# Mutating a minibinder against photosystem I assembly protein Ycf3

Target, Ycf3 from Thermosynechococcus vestitus: MPRSQRNDNFIDKTFTVMADLILKVLPTSSQSKTAFAYYRDGMSAQADGEYAEALENYQAALELEEDPTDRSYILYNIGLIHASNGEHEKALEYYHQALELNPRMPQALNNIAVIYHYLGTQAEEQQRLEEAEQFFDRAADYWKRAIQLAPNNYIEAQNWLKTTGRSNIDVYF

Starting minibinder, 66 residues: NKEKNKIAFKKFVRLFNYYTEEMRQAREKAKKKGDNDDDDDELDIVLFSILIEFLIDSIILLIKYL

Co-folded model of the target and the binder:
């Protein structure tokens, strides 16, 4: 793994250094800088797999962050942690909170769809076929919304929609 | 000027979040492929291009507000 891992470390380091330089140069309120610092510390802990520390930092960021779009980024990352822990109901709650504040977030819509698709496959495996279809219909609805926002993305979801006869796009406004 | 600086900071946070999500998705896609051969260079190329776009957009933002 040496070459690929070294390039990931260089890329991540360069990304971090540029963000730190911009934070020093851009004058803004101490509260905004502190909120962003907690957010970045949460992301660093999440990348290290330190989920309890990540959640503490994200909660501190939420207490200071007032912008709905920036709050939605924090809520989305909390949802990612819960999804990584297999806590699907909590992940859905945080993804929905993010979408309430930022309705144009295709990554949150996609991750909701992934959870419902997983629940559908589990129900199907357990011979609960009517529940499986309901979960797959929910997954399809969320994937159609994500594709509507980013039509060149989510190719695997687009293929799944076609092969299962769910490819019609509904407009949600 | 203070209002301009608040706008610049918010635009930077949105750039930061956009590009960090692009990197997360690129890594997730590579993990699903199970690339254990010489194709590690494909992920590196994608991540490097994302980094370059972030740097370019960040520099443009700084020029506009400084």
């Amino acid at each position: 793994m040496p070459r690929s891992q070294r390039n990931d470390n260089f890329i991540d380091k360069t990304f971090t250094v540029m963000a730190d330089l911009i934070l020093k140069v851009l004058p803004t309120s101490s509260q905004s800088k502190t909120a962003f610092a907690y957010y970045r510390d949460g992301m660093s802990a999440q990348a290290d797999g330190e989920y309890a520390e990540a959640l503490e930092n994200y909660q501190a960021a939420l207490e200071l962050e007032e912008d709905p779009t920036d709050r939605s980024y924090i809520l989305y990352n909390i949802g990612l942690i819960h999804a990584s822990n297999g806590e699907h109901e909590k992940a859905l709650e945080y993804y929905h909170q993010a979408l309430e504040l930022n309705p144009r977030m295709p990554q949150a819509l996609n991750n909701i769809a992934v959870i419902y698709h997983y629940l559908g496959t589990q129900a199907e495996e357990q011979q609960r076929l009517e529940e499986a279809e309901q979960f797959f219909d929910r997954a399809a609805d969320y994937w159609k919304r994500a594709i509507q926002l980013a039509p060149n993305n989510y190719i695997e979801a687009q293929n799944w929609l076609k092969t299962t006869g769910r490819s019609n796009i509904d407009v949600y406004f | 000027n203070k209002e301009k600086n608040k706008i610049a900071f918010k635009k930077f946070v949105r750039l930061f979040n956009y590009y960090t999500e692009e990197m997360r998705q690129a890594r997730e896609k590579a993990k699903k492929k199970g690339d254990n051969d010489d194709d590690d260079d494909e992920l590196d190329i994608v991540l490097f291009s994302i980094l370059i776009e972030f740097l370019i957009d960040s520099i443009i933002l700084l020029i506009k507000y400084l």

The site is mostly helical. Target Ile11, Phe15, Met18, Ala19, Ile22 and Leu23 form a hydrophobic strip beside Phe36, Tyr39 and Tyr73, with acidic residues around the edges. Binder helix 1 lays Phe9, Phe12, Val13 and Phe16 across this surface, while helix 2 follows the strip with leucines and Phe54.

All structures and outcomes here are computed predictions about the interface, not measurements. Each round starts from the best design so far, the baseline.

## Round 1: p.Phe9Leu/p.Leu15Ile/p.Thr20Ser

In the binder, p.Phe9Leu/p.Leu15Ile/p.Thr20Ser is expected to lower affinity for the target. Binder Phe9 rests against target Leu23, Thr28, Ser32 and Phe36, whereas leucine reaches only Ser32. Binder Ser20 keeps target Phe15 but loses Met43, and binder position 15 has no stable contact either way. Thinner packing along helix 1 is the likely cost, and the starting design stays.

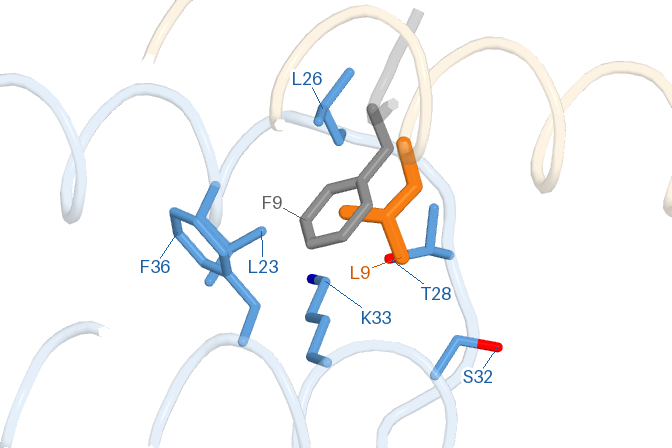
Binder p.Phe9Leu, old side chain gray and new orange, with target residues including Leu23, Ser32 and Phe36 in blue. Only one of the repeated predictions is pictured each time, with dashes for its possible hydrogen bonds; a bond that most other predictions lack is treated as absent in the text.

## Round 2: p.Lys10His/p.Arg24Phe/p.Leu47Val

The prediction for p.Lys10His/p.Arg24Phe/p.Leu47Val is affinity-neutral. Binder His10 replaces salt bridges to target Glu65 and Asp70 with a hydrogen bond to Asp70. Binder position 24 leaves target Tyr76 and Leu80 for Arg3, while binder Val47 still meets target Ile11. The exchanges may balance out, and none is kept.

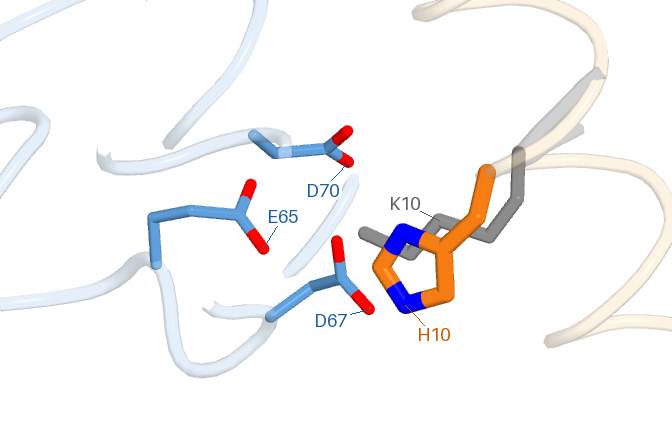
Binder p.Lys10His beside target Glu65, Asp67 and Asp70.

## Round 3: p.Phe9Tyr/p.Thr20Ser/p.Leu66Asn

After p.Phe9Tyr/p.Thr20Ser/p.Leu66Asn, modelled binding improves slightly. Binder Tyr9 retains packing against target Leu23, Thr28 and Ser32, loses Phe36, and adds a hydrogen bond to the Ser32 backbone. Binder Ser20 again gives up target Met43, and the terminal Asn66 only grazes target Val25 and Pro27. The new hydrogen bond may help, though its effect is not isolated. All three mutations enter the baseline.

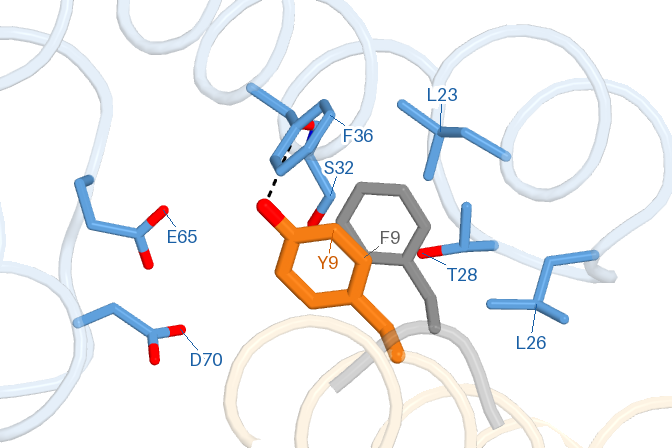
Binder p.Phe9Tyr among target Leu23, Thr28, Ser32 and Phe36.

## Round 4: p.Tyr9His/p.Glu21Gln/p.Asn66Met

Against the target, p.Tyr9His/p.Glu21Gln/p.Asn66Met makes for an essentially unchanged binder in the prediction. The binder's smaller His9 ring holds target Thr28 and Ser32 but loses Leu23 and the backbone hydrogen bond. Binder Gln21 lets go of target Tyr76, and Met66 finds no lasting partner. New packing on target Ile11 may compensate. The baseline stands.

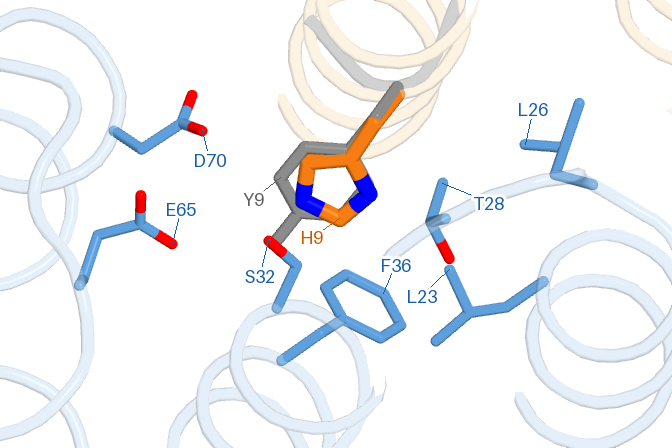
Binder p.Tyr9His near target Leu23, Thr28 and Ser32.

## Round 5: p.Asp41Glu

Relative to the baseline, p.Asp41Glu is predicted to leave binding about the same. Binder Asp41, on helix 2, forms a salt bridge with target Arg3, which the longer glutamate hardly contacts. That ion pair seems to contribute little, as is common at an exposed edge. Aspartate stays.

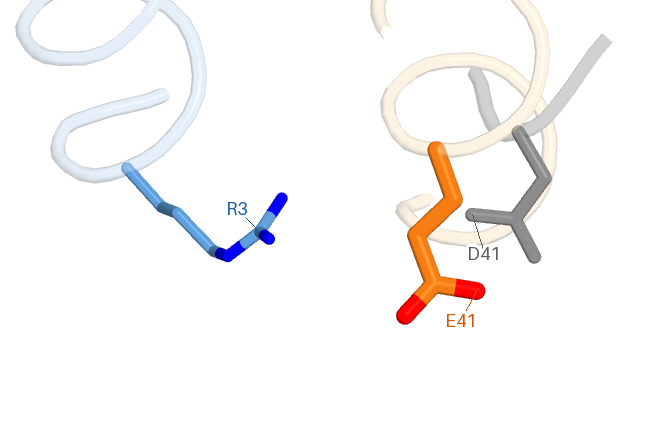
Binder p.Asp41Glu with target Arg3.

## Round 6: p.Asn5Leu/p.Asp40Val/p.Leu62Ile

The p.Asn5Leu/p.Asp40Val/p.Leu62Ile variant is judged far worse in computed binding and is discarded. In the baseline, binder Asn5 hydrogen-bonds to the backbone of target Pro27, Asp40 lies against target Ser4, and Leu62 covers target Ile22, Val25 and Leu26. The variant cannot be placed reliably, so there are no new contacts to interpret. Two added β-branched residues might strain helix 2, but that is conjecture.

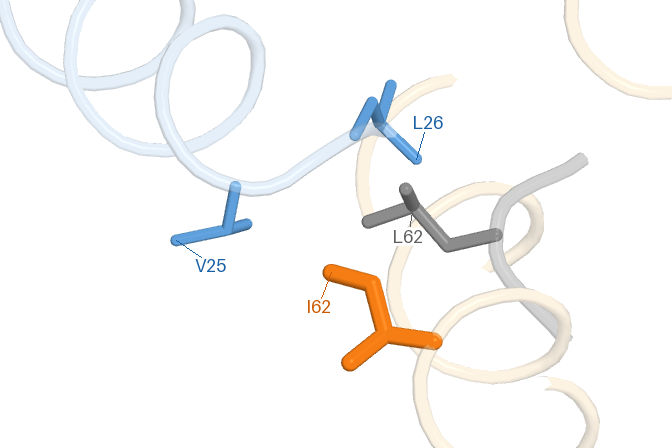
Binder p.Leu62Ile near target Val25 and Leu26, with the old binder superposed on the new pose.

## Round 7: p.Leu55Met

The p.Leu55Met mutation is expected to leave affinity intact. Leucine and methionine both pack from binder helix 2 against target Met18, so a more flexible chain of similar size apparently does the same job. The baseline keeps leucine.

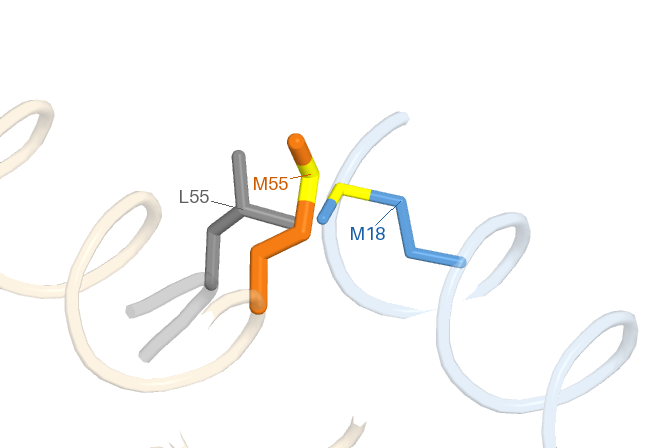
Binder p.Leu55Met against target Met18.

## Round 8: p.Phe48Leu

In the model, p.Phe48Leu is affinity-neutral. Binder Phe48 only brushes target Ile11, and leucine settles against it more fully. Elsewhere, binder Lys10 gains salt bridges to target Glu65 and Asp70 while binder Phe12 loses target Leu23 and Phe36. These shifts may cancel, and the mutation is not retained.

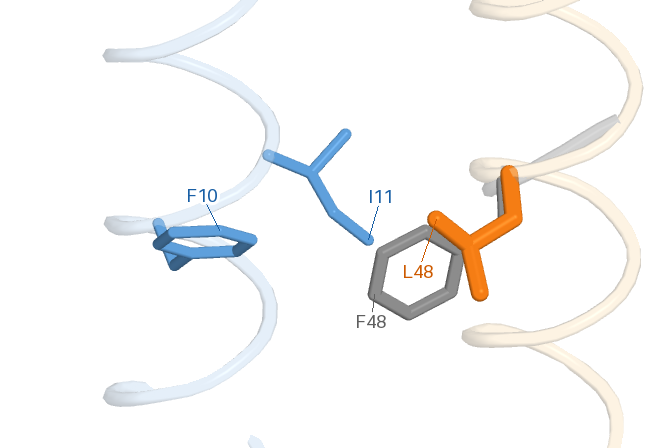
Binder p.Phe48Leu beside target Phe10 and Ile11.

## Round 9: p.Phe16Ile/p.Leu47Met/p.Leu55Met

Predicted binding after p.Phe16Ile/p.Leu47Met/p.Leu55Met deteriorates sharply, so the baseline holds. Binder Phe16 spans target Phe15, Ala19, Phe36, Tyr39 and Met43; isoleucine picks up Leu23 but no longer reaches Tyr39 or Met43. Both new methionines keep their predecessors' partners, and p.Leu55Met alone is neutral. I suspect the missing ring, although binder Met47 cannot be cleared.

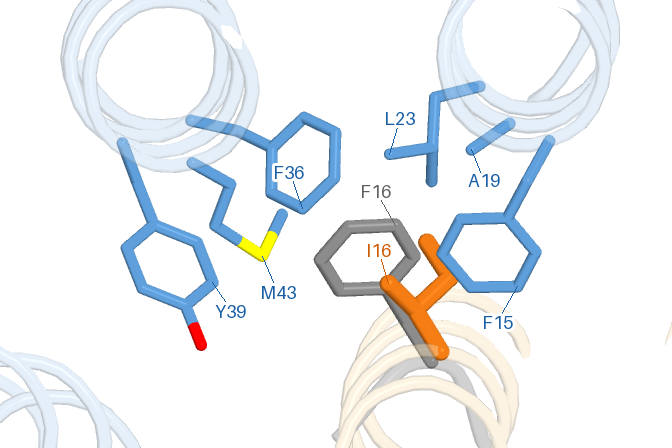
Binder p.Phe16Ile among target Phe15, Ala19, Phe36, Tyr39 and Met43.

## Round 10: p.Tyr9Leu/p.Asp40Glu/p.Asp41Glu

The p.Tyr9Leu/p.Asp40Glu/p.Asp41Glu combination makes for a worse predicted binder and is dropped. Binder Leu9 loses target Leu23 and the hydrogen bond to Ser32. On helix 2, the salt bridge to target Arg3 simply passes from binder position 41 to 40. Together with round 1, this suggests that leucine is a poor substitute for a ring at position 9.

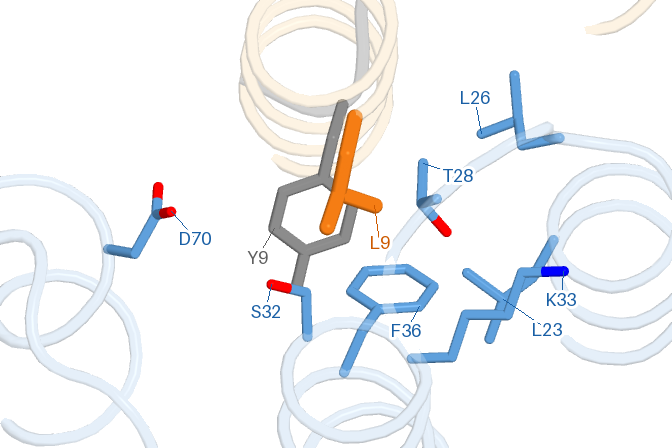
Binder p.Tyr9Leu near target Leu23, Thr28, Ser32 and Phe36.

## Round 11: p.Val13Leu

Against the baseline, p.Val13Leu is predicted to give a far better binder. Binder Val13 touches target Asp70 and Tyr73; leucine keeps both and extends to Phe36 and Tyr39. The extra carbon probably fills space among these aromatic rings, and leucine also suits a helix better than valine. Nearby, binder Tyr9 switches its hydrogen bond from target Ser32 to Glu65. This gain belongs to a single mutation, and Leu13 joins the baseline.

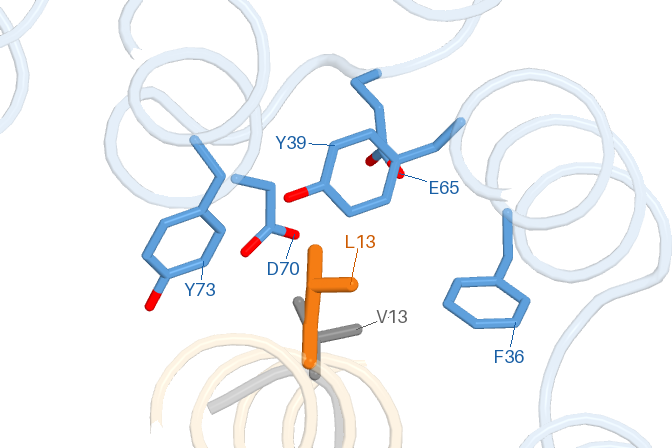
Binder p.Val13Leu among target Phe36, Tyr39, Asp70 and Tyr73.

## Round 12: p.Phe12Trp/p.Leu13Tyr/p.Leu51Met

Computed binding of the p.Phe12Trp/p.Leu13Tyr/p.Leu51Met variant is judged far worse. The contacts hardly explain it: all three positions keep their partners, and binder Tyr13 even adds a hydrogen bond to the backbone of target Asp70. Enlarging two neighbours that both press on target Phe36 may crowd the interface. Nothing is carried forward.

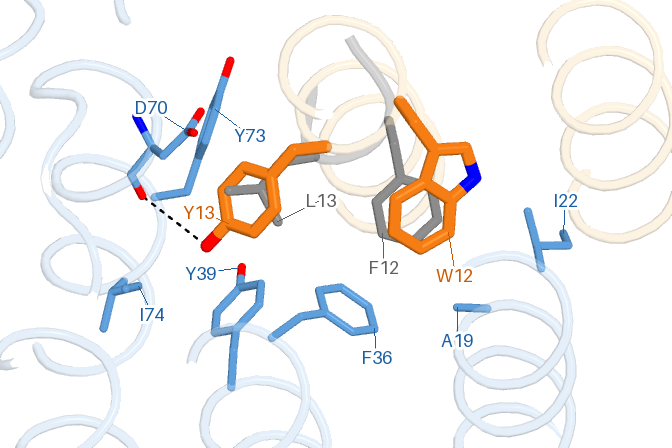
Binder p.Phe12Trp/p.Leu13Tyr with target Ala19, Ile22, Phe36, Tyr39, Asp70 and Tyr73.

## Round 13: p.Asn5Glu/p.Phe16Tyr/p.Asp40Glu

Introducing p.Asn5Glu/p.Phe16Tyr/p.Asp40Glu is expected to preserve affinity. Binder Tyr16 covers the same target residues as phenylalanine, including Tyr39 and Met43, consistent with the ring being what matters. Binder Glu5 trades a hydrogen bond to target Pro27 for contact with Thr28, and binder Glu40 gains a hydrogen bond to target Ser4. The baseline is unchanged.

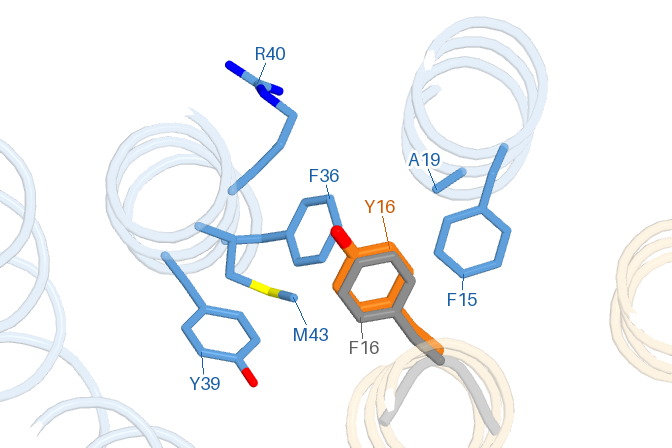
Binder p.Phe16Tyr among target Phe15, Phe36, Tyr39 and Met43.

## Round 14: p.Leu13Val/p.Phe16Tyr/p.Asp41Glu

The prediction for p.Leu13Val/p.Phe16Tyr/p.Asp41Glu is strongly affinity-reducing. Back at valine, binder position 13 withdraws from target Phe36 and Tyr39, and binder Tyr9 returns from target Glu65 to Ser32. The other two mutations keep their contacts and appear in earlier neutral variants, so undoing round 11 is the likely cause. The baseline keeps Leu13.

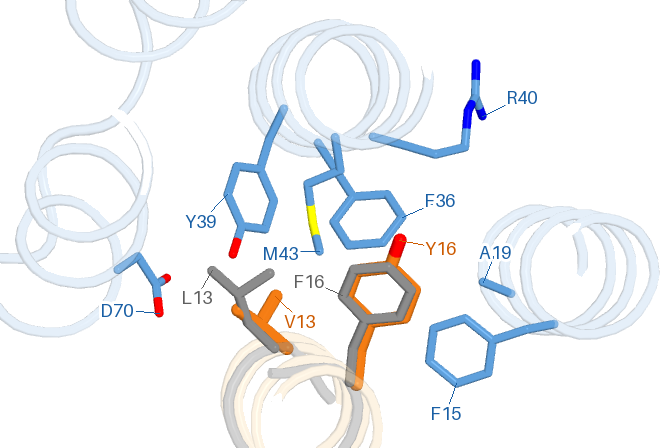
Binder p.Leu13Val/p.Phe16Tyr with target Phe15, Phe36, Tyr39, Met43 and Asp70.

## Round 15: p.Asp40Glu

After p.Asp40Glu, modelled binding remains comparable. Either acid at binder position 40 sits against target Ser4, and glutamate adds a hydrogen bond to it. Competition from water probably makes such a peripheral bond worth little. Aspartate is retained.

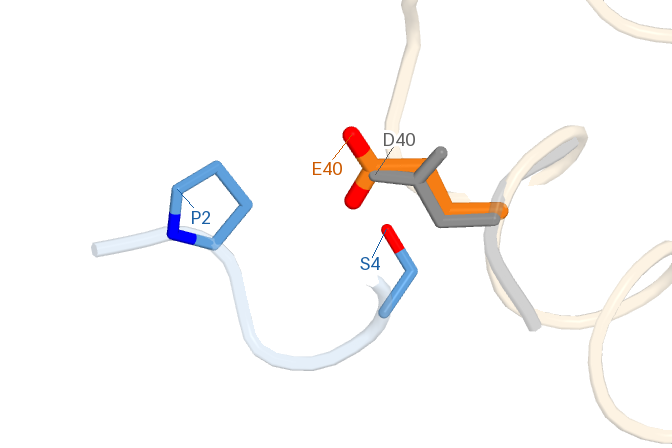
Binder p.Asp40Glu beside target Pro2 and Ser4.

## Round 16: p.Asn5Leu

On its own, p.Asn5Leu makes for much the same binder in the prediction and is not adopted. Leucine cannot hydrogen-bond through its side chain to target Pro27, but it lies against both Pro27 and Thr28. This tolerance points to the other mutations, or the combination, as the trouble in round 6, although the baseline has since changed.

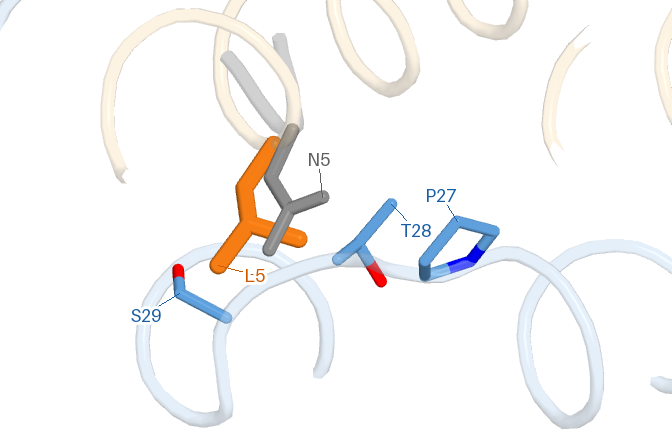
Binder p.Asn5Leu alongside target Pro27, Thr28 and Ser29.

## Round 17: p.Asn5Glu/p.Glu22Lys/p.Leu55Phe

Compared with the baseline, p.Asn5Glu/p.Glu22Lys/p.Leu55Phe is predicted to give a slightly better binder. Binder Glu5 meets target Pro27 and Thr28 without the former hydrogen bond. Binder position 22 loses a marginal contact with target Asn153, and Phe55 offers target Met18 an aromatic face. Methionine often packs well against rings, but no individual mutation can be credited. All three are carried forward.

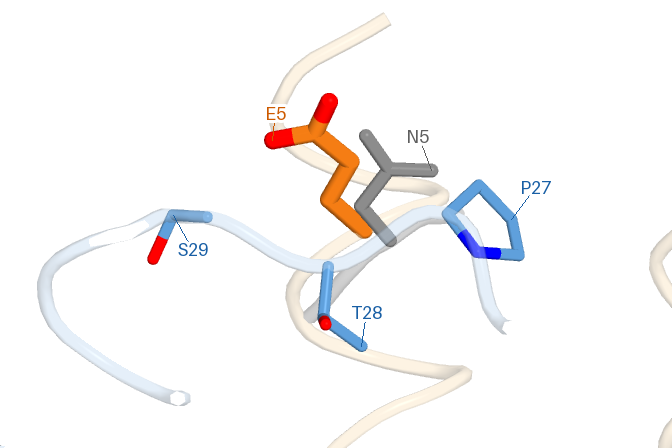
Binder p.Asn5Glu alongside target Pro27, Thr28 and Ser29.

## Round 18: p.Tyr9Leu/p.Met23Leu/p.Asp44Ile

The p.Tyr9Leu/p.Met23Leu/p.Asp44Ile variant is judged far worse in predicted binding and is set aside. In the baseline, binder Tyr9 hydrogen-bonds to target Glu65, Met23 leans on target Phe15, and Asp44 hydrogen-bonds to target Asn7, close to the like-charged Asp8. No trustworthy arrangement emerges for the variant. Leucine at binder position 9 is again a suspect, but the other mutations could contribute.

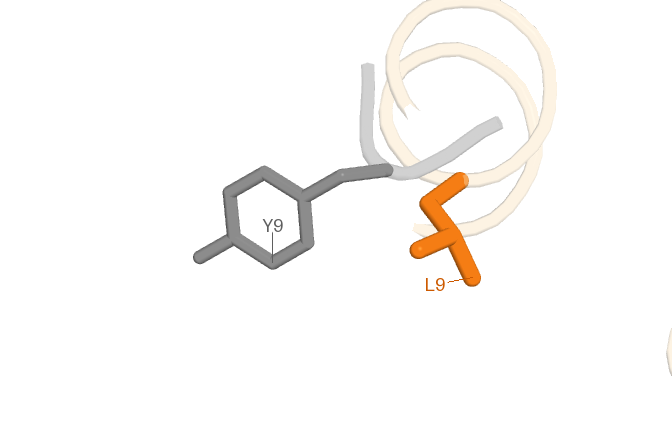
Binder p.Tyr9Leu, with the old binder superposed on the new pose.

## Round 19: p.Asn17Leu/p.Glu21Lys/p.Leu62Val

The p.Asn17Leu/p.Glu21Lys/p.Leu62Val set is expected to leave affinity about where it is. Binder Leu17 exchanges a hydrogen bond to target Tyr39 for added packing on Met43, while binder Lys21 loses target Tyr76 and scarcely reaches Gln107. Binder Val62 still covers target Ile22, Val25 and Leu26, so β-branching here is unlikely to explain round 6 by itself. The baseline stays.

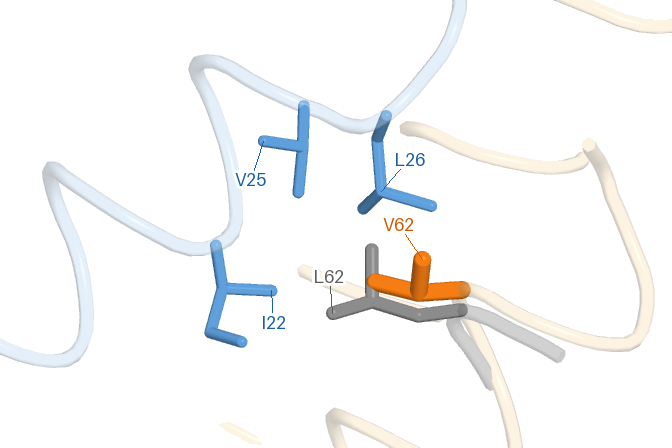
Binder p.Leu62Val against target Ile22, Val25 and Leu26.

## The resulting design and what Ycf3 asks of a binder

The best design overall comes from round 17: NKEKEKIAYKKFLRLFNYYSEKMRQAREKAKKKGDNDDDDDELDIVLFSILIEFFIDSIILLIKYN

It carries p.Asn5Glu/p.Phe9Tyr/p.Val13Leu/p.Thr20Ser/p.Glu22Lys/p.Leu55Phe/p.Leu66Asn. It is predicted to bind far better than the starting design, with a confidently modelled interface.

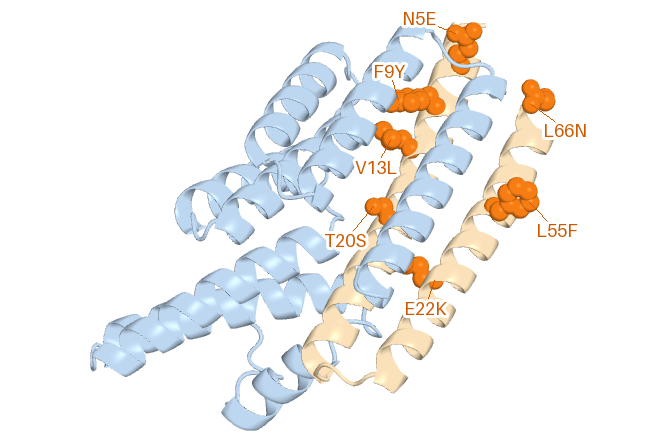
The whole final complex, with the target pale blue, the binder pale orange and side chains that differ from the start as orange spheres.

The predictions favor a closely fitted hydrophobic face on binder helix 1. The firmest preference is for leucine over valine at position 13, reaching target Phe36 and Tyr39. Binder position 16 appears to want phenylalanine or tyrosine, spanning target Phe15 to Tyr39 and Met43. Position 9 does best with a ring, with tyrosine retained and histidine tolerated, while Phe12 covers target Ala19, Ile22 and Leu23.

On helix 2, binder positions 47, 51, 54, 55 and 62 supply nonpolar side chains along the target from Ile11 to Leu26, and position 55 accepts leucine, methionine or phenylalanine. Binder Lys10 and Arg27 complement the target's acidic edges, though adjusting polar contacts singly at binder positions 5, 40 and 41 makes little predicted difference.

The predictions argue against shrinking binder position 13 back to valine. Less certainly, because these mutations come only in combinations, they also disfavor leucine at 9, isoleucine at 16, enlarging 12 and 13 together, and replacing Asp40 or Asp44 with a β-branched hydrophobic residue.